We start with a 71-residue minibinder that lies with its helices against its target, a gamma-glutamylcyclotransferase family protein from Erysipelotrichales. Every structure here is a computed model, and every binding outcome a prediction rather than a measurement.

The target: MKLFVYGSLRRGLYNYELYLKGKSQFIGYGYVIGELYALKERAYPALLPGNSRILGEIYEVDEAVARAIDVLEEYVPGSSENEYEKIFTRILDEQGRLLDTLPVYWYHVEKPGNRELLDSIIQEHDFTAYCNANRK

The starting binder: MSPRERRMEELSVELRPLAGALAAAQRKHGAFSDEAERARRAFSAVVREMLEVATPEELMAAVRDNKSVLK

A model of the two together, with the target as the first chain:
Amino acid sequence: MKLFVYGSLRRGLYNYELYLKGKSQFIGYGYVIGELYALKERAYPALLPGNSRILGEIYEVDEAVARAIDVLEEYVPGSSENEYEKIFTRILDEQGRLLDTLPVYWYHVEKPGNRELLDSIIQEHDFTAYCNANRK
Amino acid sequence: MSPRERRMEELSVELRPLAGALAAAQRKHGAFSDEAERARRAFSAVVREMLEVATPEELMAAVRDNKSVLK
């Protein structure tokens, strides 16, 4: 099964090493339309509705890896406690054409406390670029 | 208690102070500071072992106990 990742699961970041390296296949790049936010005192971002092209990566994973990623994202279907919601989302190519419709973890901004964690918009629209610019 | 369950308990005990140190480093020095990255590396080494032995339920509990740093 395929997933679109835009945060700490991206290649070169710490959750890629734990969850994807050696147990997934990189398929390619894609974009979702939304807005990417930094979170206060966190090394992972929040994706919210918006009008920006947010760069991410598509991986093919087996069921065990997909389940581990759901746990990482604290996703339980139908739970009001989800910090992120798993929603099938249109993934676009560089020209804005539909590539696929894949599961994406959207920030559950209506969960109590979640709105207060929002920090600045990530202007790079690319979490890896943002992390590289903010190291040190 | 089985050997797996004992190992999981040991890792959970080891993880908690590392999670606290990482959270403190992120708060005090910034999430992308050298201090936070060093603490994250130590924390991640334990998570790597935990992923080898944890059930989905145990992993979920660990994520919830350490949520500010696990994502």

The binder's F32 nestles among target A43, F127, Y130, C131 and N134. Its second helix covers target L18, and its third covers target V71. Its terminal K71 hydrogen-bonds through its backbone to target S8, Y14 and N15, and forms salt bridges with target E74 and E83.

Round one changes Q to E at position 26, E to Y at 37 and K to I at 71. Besides the lysine's contacts, Q26 hydrogen-bonds to target E41 and E37 pairs with target R135. The complex is predicted to form far less readily, so the start remains the current lead. No reliable pose emerges, plausibly because isoleucine cannot replace lysine's salt bridges.

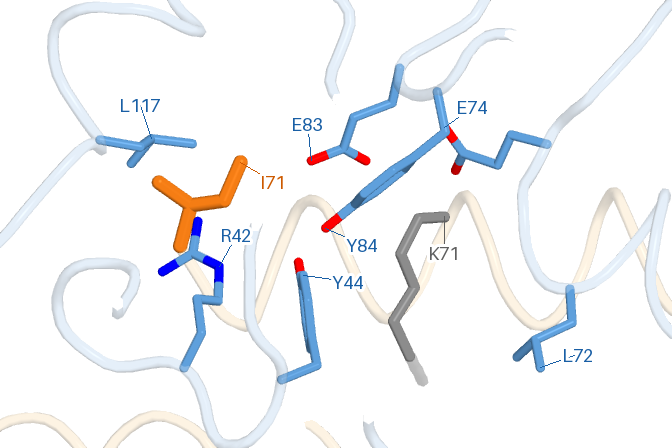
K (gray) to I (orange) at position 71, overlaid on the earlier pose, with target residues including Y44, E74 and E83 in blue. Throughout, dashed lines are the polar contacts of just the one model drawn; the text counts only contacts that most of the models share.

Round two changes S to D at position 44, R to P at 48 and R to A at 64. S44 and R48 touch target L18, R48 also bonds to target E17's backbone, and R64 grazes target E74 and V76. This is a stronger predicted hit and becomes the current lead. P48 keeps only the L18 contact, D44 skims target Y14, and binder P56 gains target A68 and V71. The contacts don't clearly explain the gain.

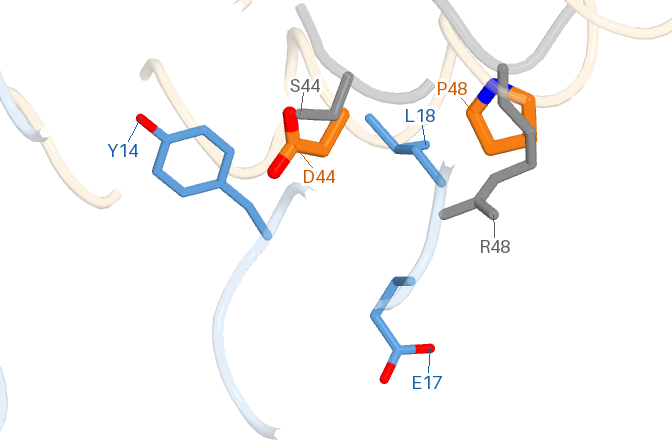
R to P at position 48 and S to D at 44, beside target Y14, E17 and L18.

Round three changes P to R at position 48, against target L18, and A to G at 54, which has no steady contact. The modelled interaction is stronger, and both mutations carry forward. Arginine recovers its hydrogen bond to target E17, and removing proline probably steadies the helix, though the glycine may contribute.

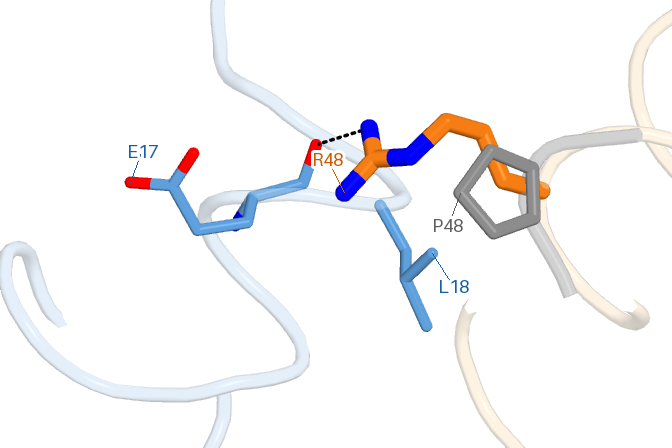
P to R at position 48, beside target E17 and L18.

Round four changes F to V at position 32, E to Q at 57 and K to P at 71. F32 and K71 occupy their original sites, while E57 pairs with target R67. Predicted engagement drops sharply, so we keep the current lead. The variant has no dependable placement, perhaps because aromatic packing and salt bridges disappear together.

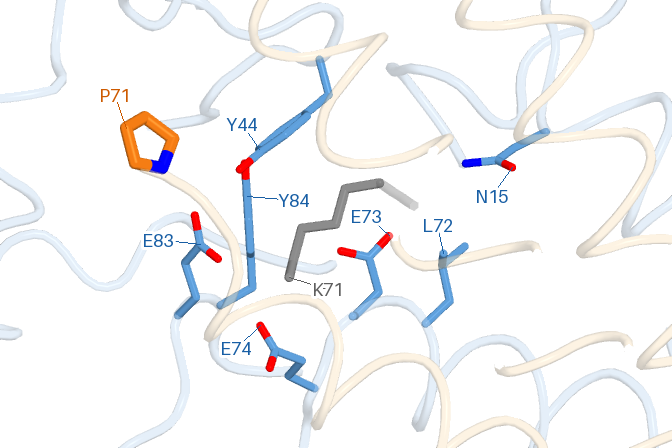
K to P at position 71, overlaid on the earlier pose near target Y44, E74 and E83.

Round five changes A to P at position 42, outside the interface, and S to D at 68, against target R42 and Y44. The current lead is by far the better predicted binder. D68 retains only R42, and binder K71 loses its packing against target E83, suggesting that aspartate unsettles the tail.

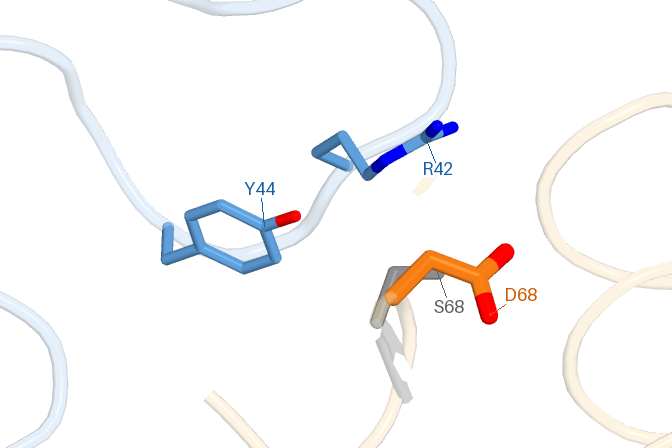
S to D at position 68, beside target R42 and Y44.

Round six changes V to M at position 47, M to Q at 60 and S to Y at 68. V47 touches target L18, M60 covers target V71, L72 and E74, and S68 meets target R42 and Y44. We expect much weaker binding. M47 keeps L18 and Y68 keeps R42, but Q60 only brushes V71. A polar amide probably suits that greasy patch poorly.

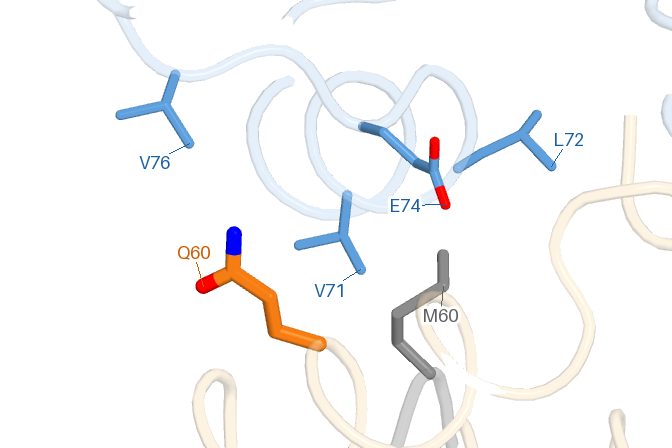
M to Q at position 60, beside target V71, L72 and E74.

Round seven changes N to H at position 66, which has no steady partner, and S to D at 68, against target R42 and Y44. The modelled complex forms far less readily. D68 hardly reaches either residue, and this second setback adds to the suspicion of aspartate here.

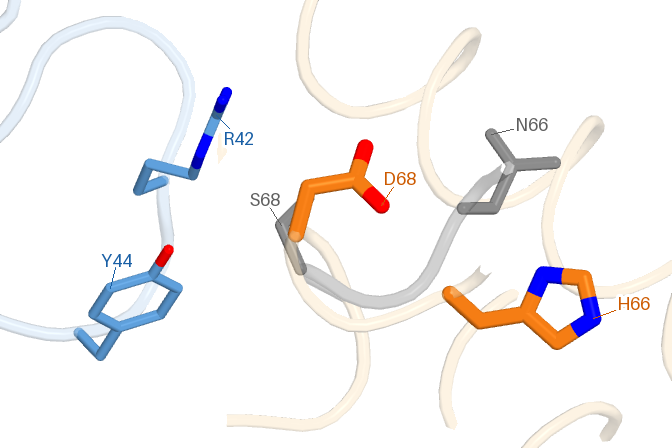
S to D at position 68 and N to H at 66, near target R42 and Y44.

Round eight changes M to K at position 8, A to P at 42 and S to G at 68. Only the serine touches the target, at R42 and Y44. The variant is a stronger predicted hit and becomes the current lead. G68 makes only glancing contact, so its flexibility may help the tail settle. Proline at 42 is evidently tolerable, which again points to aspartate in round five.

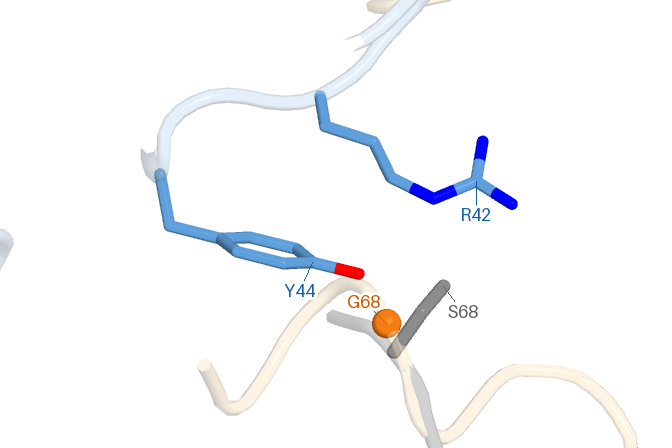
S to G at position 68, beside target R42 and Y44.

Round nine changes Q to R at position 26, D to E at 65 and L to F at 70. Q26 grazes target E41 and A43, D65 has no steady partner, and L70's backbone bonds to target N15. The predicted interaction is much weaker. That bond survives and R26 stays peripheral, but binder P56 and E57 lose target V71, suggesting a shifted third helix.

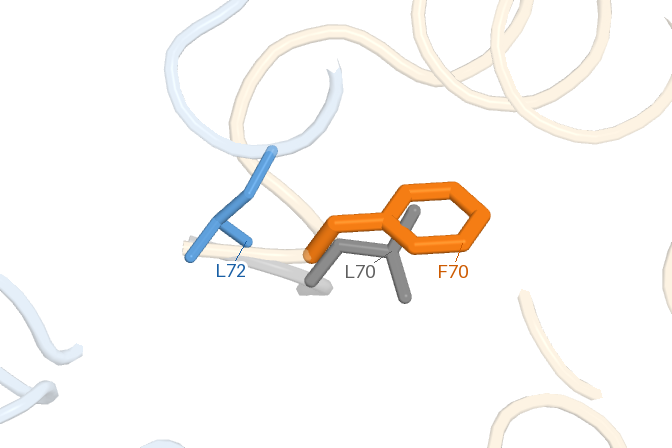
L to F at position 70, beside target L72.

Round ten changes Q to R at position 26, near target E41 and A43, and R to V at 40, against target Y14. Computed engagement is greatly reduced. V40 loses that contact, and binder K71 loses its backbone bonds to target S8 and N15. Valine may be too short to reach the tyrosine.

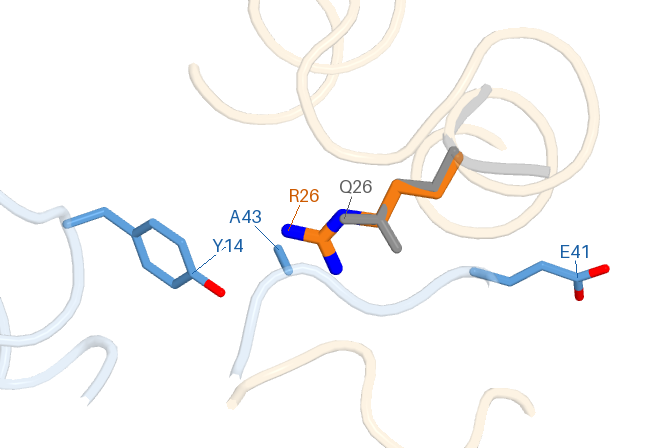
Q to R at position 26, beside target Y14, E41 and A43.

Round eleven changes A to K at position 31, E to D at 57 and L to M at 70. A31 touches target R42 and A43, E57 meets target R67 and V71, and L70 bonds to target N15. The prediction strongly favors the current lead. K31 adds hydrogen bonds to the backbone of target L39 and R42, but D57 loses both partners, probably through its shorter reach.

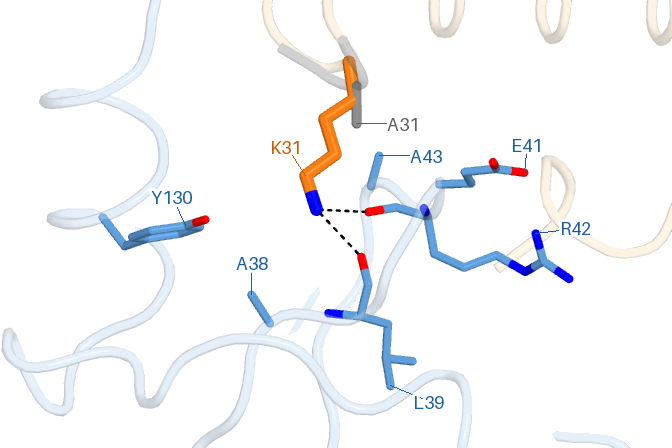
A to K at position 31, beside target L39, R42 and A43.

Round twelve changes D to L at position 44, P to K at 56 and K to R at 67. D44 touches target L18, P56 meets target A68 and V71, and K67 pairs with target E74. There is reason to expect much weaker binding. L44 moves to target Y14 while the others keep their partners. Binder M60 loses target L72, so the third helix may sit less well.

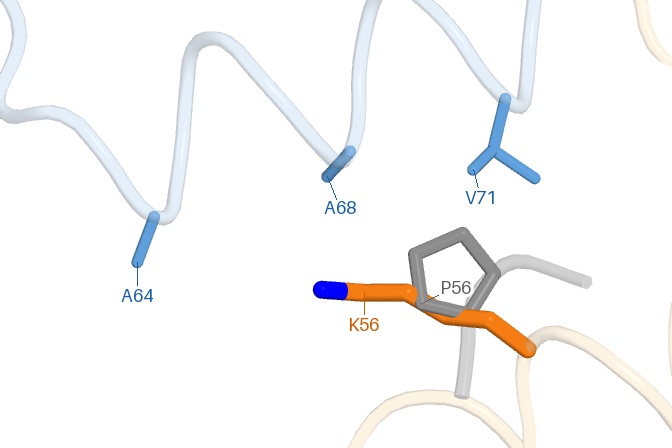
P to K at position 56, beside target A64, A68 and V71.

Round thirteen changes R to A at position 27, D to Y at 44 and K to R at 71, whose target partners include E41, L18 and E74 respectively. The complex is predicted to form less readily. The tyrosine bonds to target N15, and R71 bridges target E73, E74 and E83. However, backbone bonds to target Y14 and K136 vanish, possibly outweighing those gains.

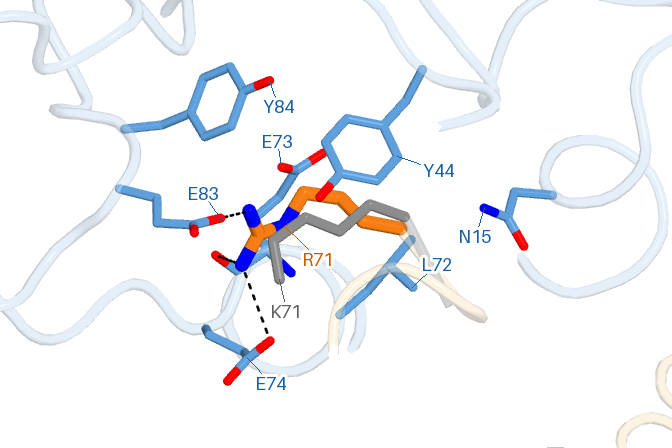
K to R at position 71, among target residues including E73, E74 and E83.

Round fourteen changes D to S at position 44, on target L18, and P to L at 56, on target A68 and V71. This is a much weaker predicted hit. S44 scarcely reaches L18, and although L56 keeps its partners, binder M60 again loses target L72. Proline may help set the start of the third helix.

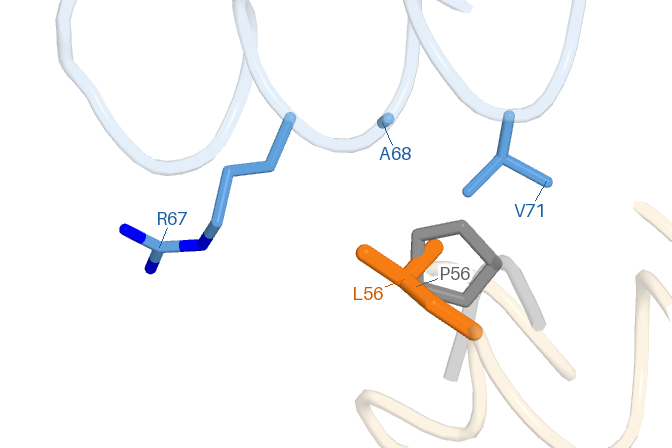
P to L at position 56, beside target R67, A68 and V71.

Round fifteen changes D to S at position 34, which grazes target K136, and K to V at 67, which pairs with target E74. The modelled interaction is weaker than the current lead's. V67 still touches E74 but cannot complement its charge, a likely cost.

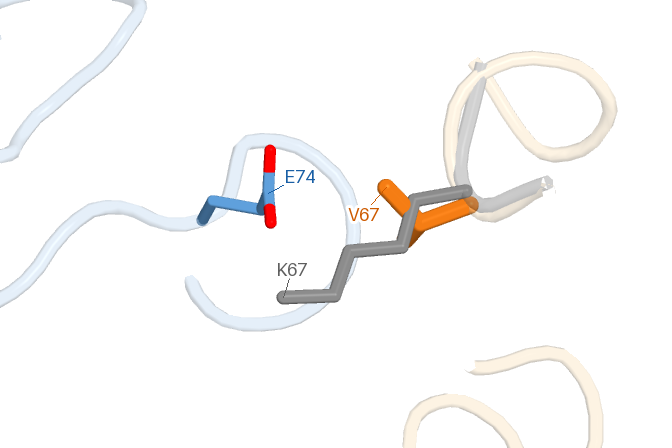
K to V at position 67, beside target E74.

Round sixteen changes E to G at position 37, R to T at 40 and R to K at 48. E37 skims target R135, R40 touches target Y14, and R48 holds target E17 and L18. Predicted engagement falls steeply. Of those contacts only L18 remains, suggesting that the arginines' reach matters, though glycine may also loosen the helix.

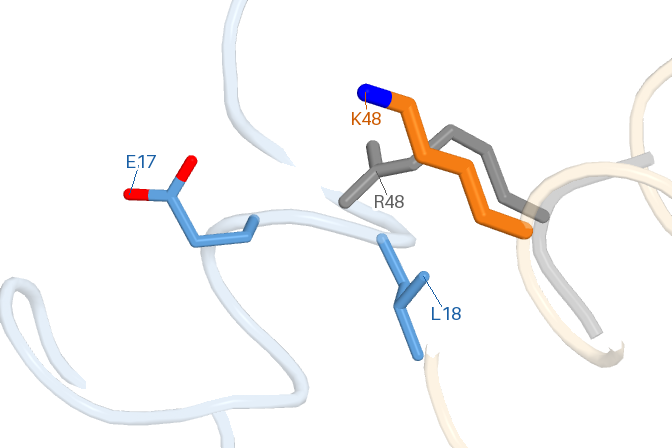
R to K at position 48, beside target E17 and L18.

Round seventeen changes E to P at position 57 and K to I at 71, the salt-bridge partners of target R67 and E74. The current lead is much the better predicted binder. The variant finds no convincing position, consistent with losing both charge pairs.

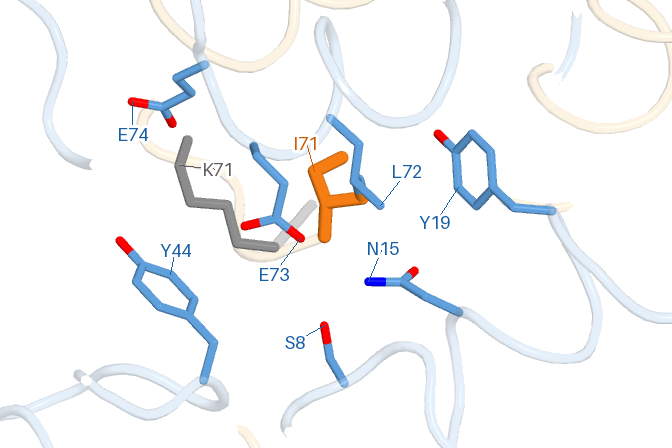
K to I at position 71, near target S8, N15, Y44 and E74.

Round eighteen changes R to G at position 40, on target Y14, and E to V at 57, on target R67 and V71. Binding is expected to be far weaker. The pose becomes uncertain, perhaps because two helices each lose a foothold.

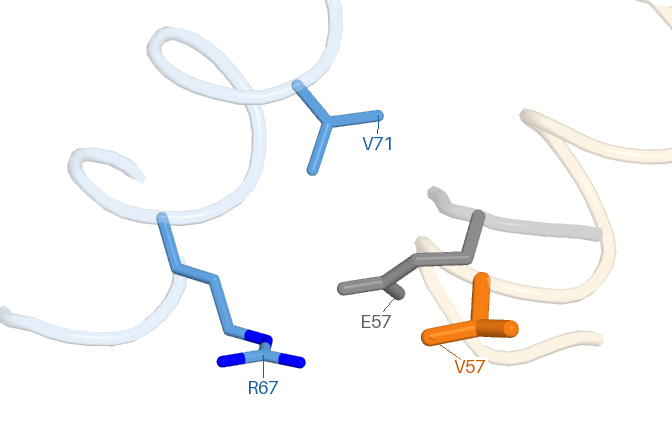
E to V at position 57, overlaid on the earlier pose beside target R67 and V71.

The best design is therefore round eight's, predicted to bind far better than the start, with a confidently modelled interface. It carries M to K at position 8, A to P at 42, S to D at 44, A to G at 54, R to A at 64 and S to G at 68.

Its sequence: MSPRERRKEELSVELRPLAGALAAAQRKHGAFSDEAERARRPFDAVVREMLEVGTPEELMAAVADNKGVLK

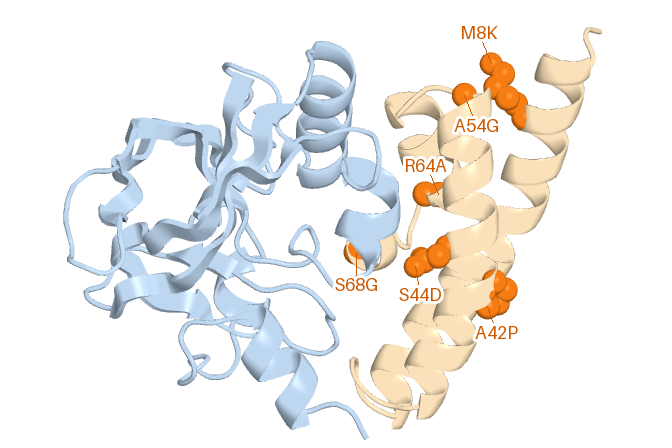
The final complex, with the target pale blue, the binder pale orange and side chains that differ from the start as orange spheres.

So what does this target want? Mutations come in groups, so each position's role is an inference. The predictions favor a terminal lysine at binder position 71 among the target's glutamates, and an aromatic F32 against target F127 and Y130. They favor nonpolar binder residues V47 and L51 over target L18, and P56 and M60 over target V71. Around these, they prefer long arginines at 40 and 48, glutamate at 57 facing target R67, lysine at 67 facing target E74, aspartate at 44 and glycine at 68. They discourage uncharged replacements at 71, shorter side chains at 40 or 57, and acidic or bulky ones at 68.